The surface under this antibody belonged to a bacterial DUF1874 domain-containing protein. It ran across several strands and one side of a helix, and took in loops and both ends of the chain, mixing hydrophobic side chains with charged ones.

The target sequence: MKLGLLNTSICTACGTFKLEDLTIEEAKKIAKENKNNLLSAIGHDSTAEIMSEILEVPVEVNRIQFVQEAGQAALVFKILGRPKEGQILDKKAVEEIGYKFQLLGRLD

The starting antibody Fv: VH: QVQLVQSGAEVKKPGASVKVSCKASGYSYIVYPLHWVRQAPGQGLEWMGYIFQFKNLAKYNEKFKGKATMTSDTSASTAYMELSSLRSDDTAVYYCARLPLKSSDGISYWGQGTTVTVSS VL: DIVMTQSPSTLSASVGDRVTITCKASQSISKYLAWYQQKPGKAPKLLISDASNLQSGVPSRFSGSGSGTEFTLTISSLQPDDFATYFCQQYYDPTLTFGQGTKLEIK

This is the structural model for those sequences.
């Protein structure tokens, strides 16, 4: 079972989900411990690059429709605002805007 | 390599409680939930539920709601299952395990089992 | 809950025999079925996942087949080490359920 990597917190099916905020250090630890067992659903190169830098693990670009299974977790990257007009979206920009990681667990 | 090491055998009287531990190494049950399974003497296997390590997120078999409480200690990589108001028919071997799920690789690991005996 | 019914409950056989154990689900579980072997005093051991996927280190005399509601475990030529109890388990539904078990005994 792979740990999902998402850029949005979404219930992909009918079921029981729990969403919890993570510290950046918790998110890094989870990503590093599971670095050989990731399933990316990150569709944009810039997002994958930023996540790779922050988490300190490679995040692949993978344009798939992620469907979370019961008993599966996903690590969610969330940017807390919109980039300014013309702003290059990189790690520095994301740190200025604000971001967080969340853990999304599915029970059913 | 994955190891699930359980606490030792317990002998209890009816009405008491017991807490069984399962120390996990070589896998993080944030990604792969940890299951509890019981087996009464000479009987089959019964799934009791599973727990994610993070925030003690647990799913219970309805049969064991109110009987069993699953928790975990994240810092010790140890899961616990507490059985309350013990009766003689709670006598069983209790396993912690990683079991197959729909999106899994069909991998299974089992603890050695903890025998709980409830007798007057 | 998805009920898993195994047959037979007990099976007597001799070394060298071909044996078949069946597991029936109360609804379609697609291919999401595991087979376990359990010897007295030991934890179960996974033999087969996804109905037919033989686990690493399991002898090739073991095979699984089926999908939907009916599944079989076959041992093509029974060996002394194969006398044990066998369980099926469904994982289509996250409320996991096991069959009641099939005890394979020496005839």
């Amino acid at each position: 079972m792979k740990l999902g990597l998402l850029n949005t917190s979404i219930c992909t099916a009918c079921g029981t989900f729990k969403l919890e905020d993570l510290t950046i250090e918790e998110a890094k630890k989870i990503a590093k411990e599971n670095k050989n067992n990731l399933l990316s659903a990150i569709g944009h190169d810039s997002t994958a690059e930023i996540m790779s830098e922050i988490l300190e693990v490679p995040v692949e670009v993978n344009r798939i429709q992620f469907v979370q299974e019961a008993g599966q977790a996903a690590l969610v990257f969330k940017i807390l605002g919109r980039p300014k007009e013309g702003q290059i979206l990189d790690k520095k920009a994301v740190e200025e805007i604000g971001y967080k990681f969340q853990l999304l667990g599915r029970l059913d | 390599q994955v190891q699930l090491v359980q606490s030792g055998a317990e002998v209890k009287k009816p009405g008491a409680s017991v807490k069984v531990s399962c120390k996990a190494s070589g896998y993080s049950y944030i990604v792969y939930p940890l299951h509890w399974v019981r087996q009464a003497p000479g009987q089959g296997l019964e799934w009791m539920g599973y727990i994610f390590q993070f925030k003690n997120l647990a799913k219970y078999n309805e049969k064991f709601k109110g009987k069993a409480t699953m928790t975990s200690d994240t810092s010790a990589s140890t899961a616990y299952m507490e059985l309350s108001s013990l009766r003689s028919d709670d006598t069983a071997v209790y396993y912690c395990a990683r079991l197959p799920l729909k999106s899994s690789d069909g991998i299974s690991y089992w603890g050695q089992g903890t025998t709980v005996t409830v007798s007057s | 809950d998805i009920v898993m019914t195994q047959s037979p409950s007990t099976l007597s056989a001799s070394v060298g025999d071909r044996v078949t154990i069946t597991c029936k689900a109360s609804q379609s579980i697609s291919k999401y079925l595991a087979w376990y072997q359990q010897k007295p005093g030991k934890a179960p051991k996974l033999l087969i996942s996804d109905a037919s996927n033989l686990q690493s280190g399991v002898p090739s005399r073991f095979s699984g087949s089926g999908s939907g509601t009916e599944f079989t475990l076959t041992i093509s030529s029974l060996q002394p080490d194969d006398f044990a109890t066998y369980f099926c388990q469904q994982y289509y539904d996250p409320t996991l359920t096991f069959g009641q078990g099939t005890k394979l005994e020496i005839k």

Nobody measured binding here; every structure and outcome came from prediction. Numbering is sequential along each chain. I'll mark antibody residues as heavy or light, so unmarked residues are the target's. Each mutant was compared with its parent, the best design up to that point.

With heavy L101I + heavy S103V, the predicted interface was about as good as the parent's. Isoleucine kept leucine's contacts with target M1 and G71. Valine, bulkier than serine, reached beyond E69 to M1 and Q72, but the pair brought no net benefit.

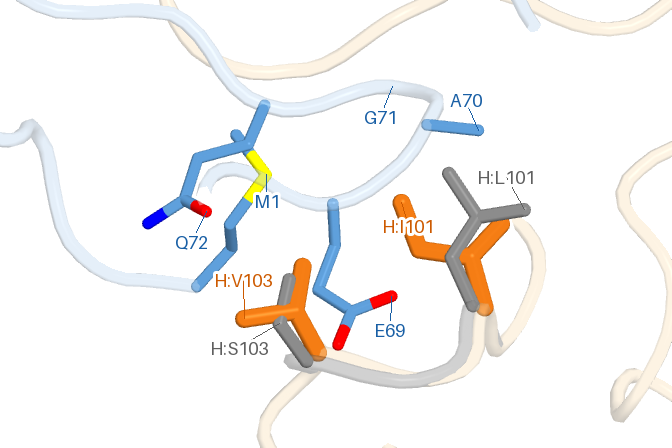
Heavy L101I + heavy S103V near M1, E69, G71 and Q72, with old side chains gray, new ones orange and target residues blue. The close-ups each come from a single predicted structure, whose polar contacts are dashed; the text goes by what most predictions agree on, which may be fewer bonds.

Next came heavy F54I, and modelled binding held steady. The phenylalanine had rested on E20, L22 and L103. Isoleucine kept L103 and met target I30 instead of the others, apparently an even trade.

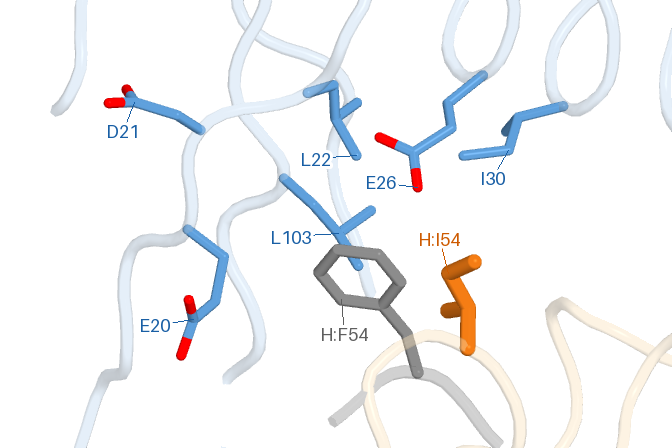
Heavy F54I among target E20, L22, I30 and L103.

The heavy F52M + light P94R mutant looked neither better nor worse in prediction. Flexible methionine kept the ring's contacts with G71 and L107 and added Q72, G105 and R106. Arginine retained proline's contact with D108 but lost A70. The swaps may have cancelled, or both may have mattered little.

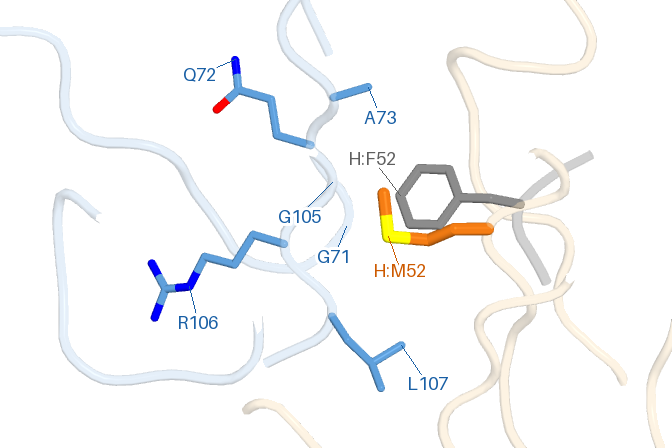
Heavy F52M beside G71, Q72, G105, R106 and L107.

The antibody with heavy A58V + light P94H was a weaker predicted binder than the parent. Valine only grazed L107, as alanine had, and histidine lay against A70 and D108, like proline. The contacts did not explain the decline.

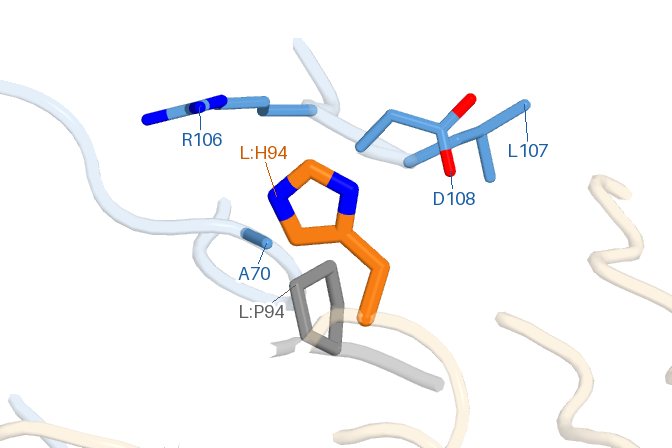
Light P94H next to A70 and D108.

For heavy K55Q, the computed interface was likely better than the parent's. Lysine had simply leaned on E20. Glutamine lay against K18, E20 and L103 and made backbone-mediated hydrogen bonds with K18. A neutral amide can both donate and accept such bonds, which probably suited this strand. The swap was carried forward.

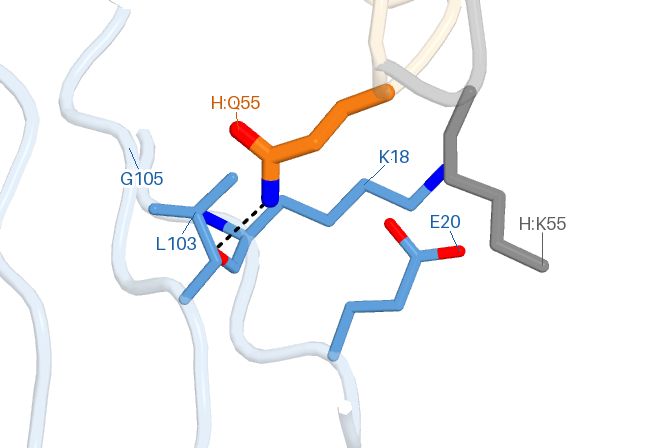
Heavy K55Q alongside K18, E20 and L103.

With heavy Y50K + heavy F54Y, predicted binding dropped sharply. In the parent, heavy Y50 had hydrogen-bonded to the backbone of G71 and L107, while heavy F54 touched L22, E26 and L103. The mutant could not be placed reliably on the target, and neither swap could be blamed alone.

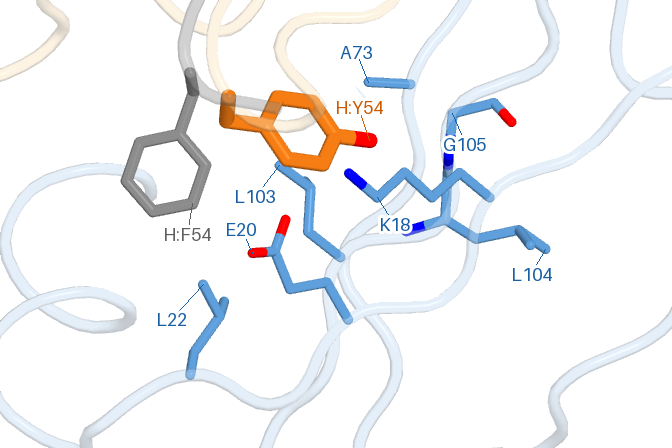
Heavy F54Y, laid onto the parent's pose, near E20, L22 and L103.

Heavy L57M looked, as modelled, like an equal of the parent. Methionine covered K18 and L107 just as leucine had, one medium-sized hydrophobic side chain standing in for another.

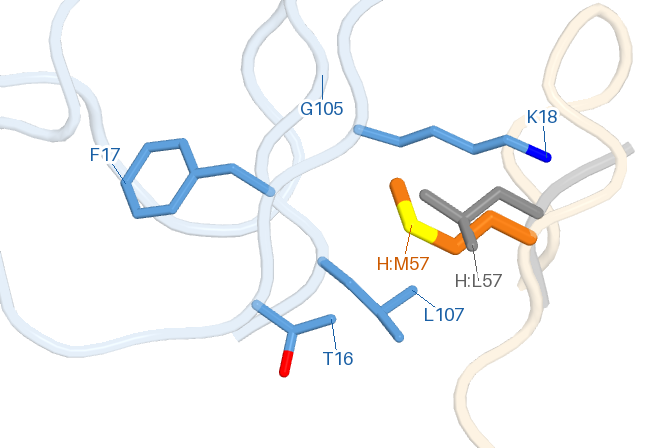
Heavy L57M beside K18 and L107.

The antibody carrying heavy Q55E was predicted to be a comparable binder. Glutamate kept the packing against K18, E20 and L103 and part of the bonding to K18, and it found the backbone of G105. Having glutamine's shape seemed to matter more than being neutral.

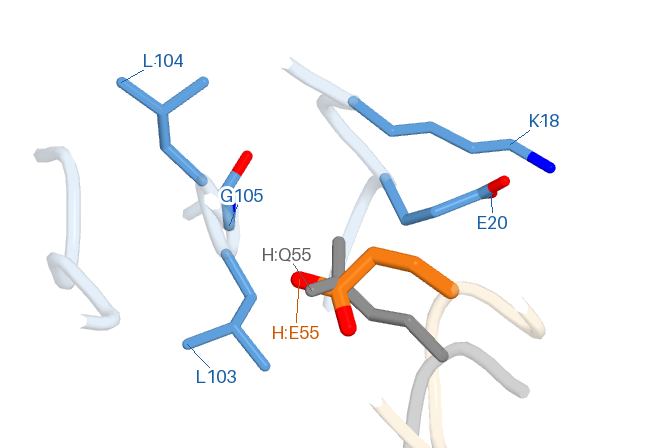
Heavy Q55E with K18, E20, L103 and G105.

For light S30K, the modelled interface was likely equal to the parent's. Neither serine nor lysine at this CDR-L1 position made lasting contact with the target, so the new charge had no evident partner.

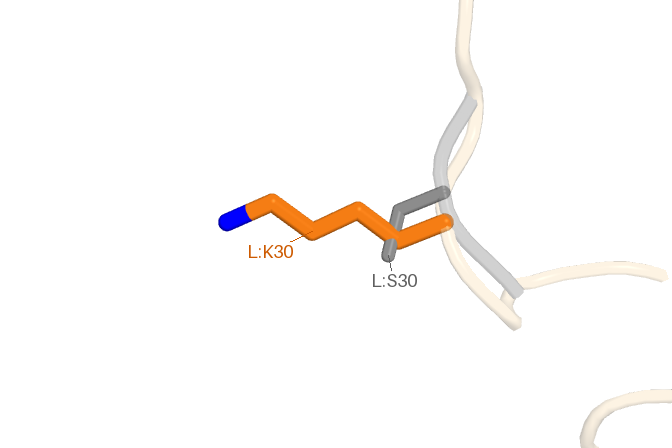
Light S30K, with no target residue near enough to draw.

Then came heavy Y50L, and computed binding fell. This CDR-H2 tyrosine had rested on L107 and bonded to the backbone of both G71 and L107. Leucine, shorter and without a hydroxyl, merely brushed L107. Losing those interactions probably caused the fall.

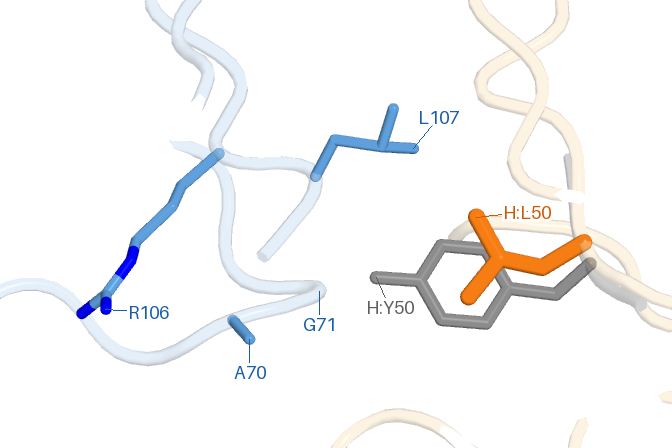
Heavy Y50L near G71 and L107.

The heavy I30L + heavy L101M mutant looked like a better binder in prediction. In CDR-H1, leucine gave up isoleucine's contact with target I30. In CDR-H3, methionine kept G71 but let go of M1. Heavy Y32 did gain contact with N34, so the loops may have settled differently, but the contacts offered no clear explanation and credited neither swap alone. Both joined the parent.

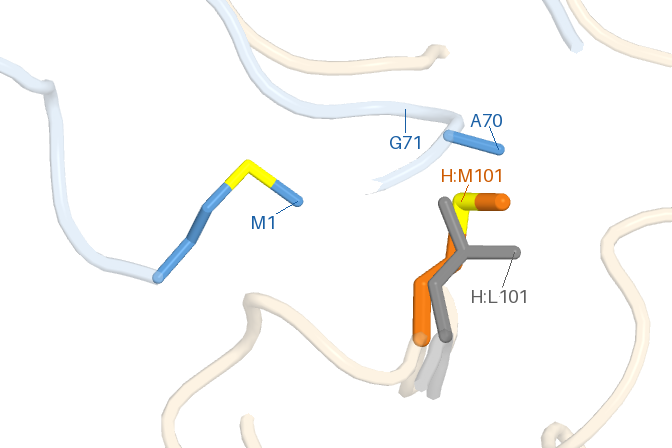
Heavy L101M near M1, A70 and G71.

The antibody with heavy L57G + heavy S103H was computed to bind comparably to that new parent. Where serine had only skimmed the target, histidine hydrogen-bonded to E69 and paired its backbone with that of K2. Glycine, however, surrendered leucine's packing on K18 and L107, and heavy Y50 lost its bond to G71 and its packing on L107. Gains and losses plausibly balanced.

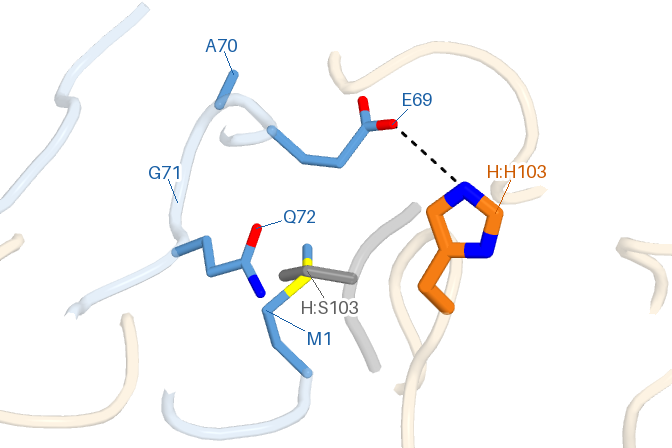
Heavy S103H beside M1, E69 and Q72.

For heavy Y50N, the predicted interface was likely worse than the parent's. Asparagine can form hydrogen bonds, yet it made neither of tyrosine's links to G71 and L107 and scarcely reached the latter. Together with the leucine result, this suggested that the position needed both length and a polar tip.

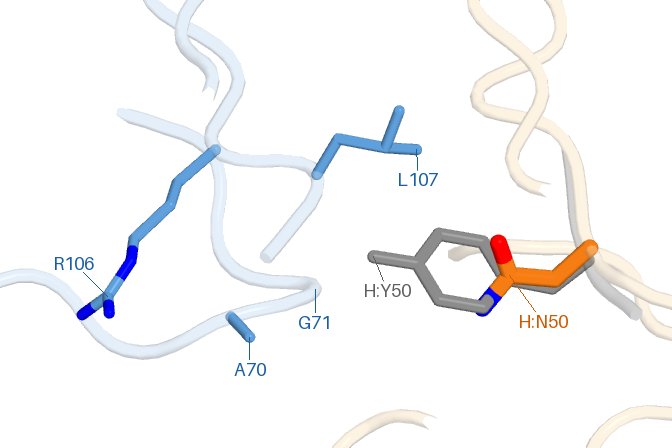
Heavy Y50N near G71, R106 and L107.

With the reversal heavy Q55K, modelled binding dropped. Lysine still touched K18 and E20, but lost the hydrogen bonds glutamine made to K18 and L103 in this parent, along with the packing on L103. That supported the earlier reading: bonding to these strands seemed more valuable than a positive charge near E20.

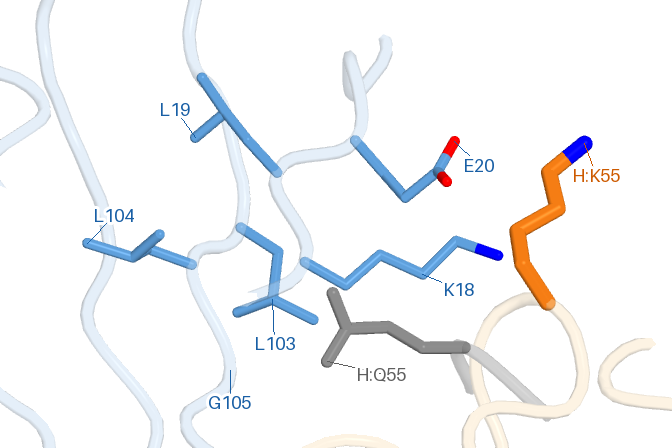
Heavy Q55K alongside K18, E20 and L103.

The heavy F54R + heavy S103A mutant looked like a better binder, as computed. Arginine preserved phenylalanine's packing on L22 and L103 while adding a salt bridge to E26 and a hydrogen bond to the backbone of D21. Its hydrocarbon stem and charged tip seemed well matched to a greasy patch with an acidic rim. Alanine replaced serine's glancing contacts with packing on E69 and a backbone-to-backbone bond with M1. Their contributions were not separated, and both swaps were kept.

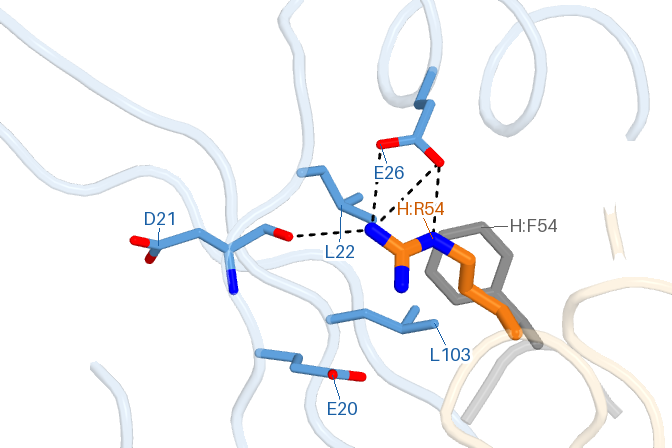
Heavy F54R among D21, L22, E26 and L103.

The best design overall was therefore heavy I30L + heavy F54R + heavy K55Q + heavy L101M + heavy S103A. It was predicted to be far better than the start, with a confidently modelled interface.

Its sequence: VH: QVQLVQSGAEVKKPGASVKVSCKASGYSYLVYPLHWVRQAPGQGLEWMGYIFQRQNLAKYNEKFKGKATMTSDTSASTAYMELSSLRSDDTAVYYCARLPMKASDGISYWGQGTTVTVSS VL: DIVMTQSPSTLSASVGDRVTITCKASQSISKYLAWYQQKPGKAPKLLISDASNLQSGVPSRFSGSGSGTEFTLTISSLQPDDFATYFCQQYYDPTLTFGQGTKLEIK

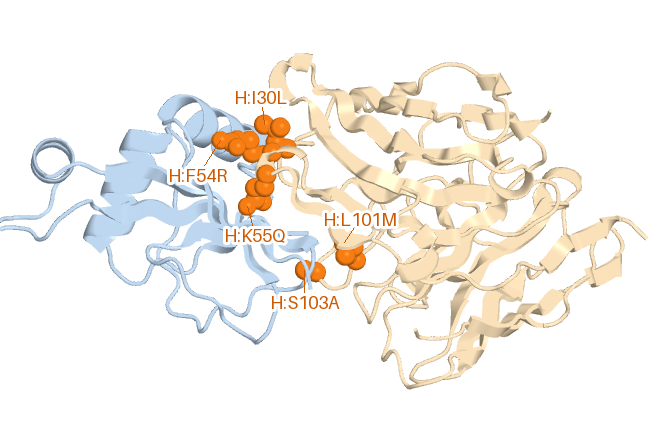
The final complex, with the target pale blue, the antibody pale orange and the changed side chains as orange spheres.

So what did this target want? The predictions favored an interface carried by the heavy chain, especially CDR-H2. The clearest preferences were tyrosine at heavy 50, reaching the backbone of G71 and L107, and glutamine or glutamate at heavy 55, bonding beside K18. Hydrophobic side chains at heavy 52 and 57 covered the neighboring surface, heavy K59 paired with D108, and heavy S28, heavy V31 and heavy Y32 held the helix. Arginine at heavy 54 with alanine at heavy 103, and leucine at heavy 30 with methionine at heavy 101, were favored as pairs. The predictions argued against shorter side chains at heavy 50, lysine at heavy 55, the combination heavy A58V + light P94H and, most strongly, heavy Y50K + heavy F54Y.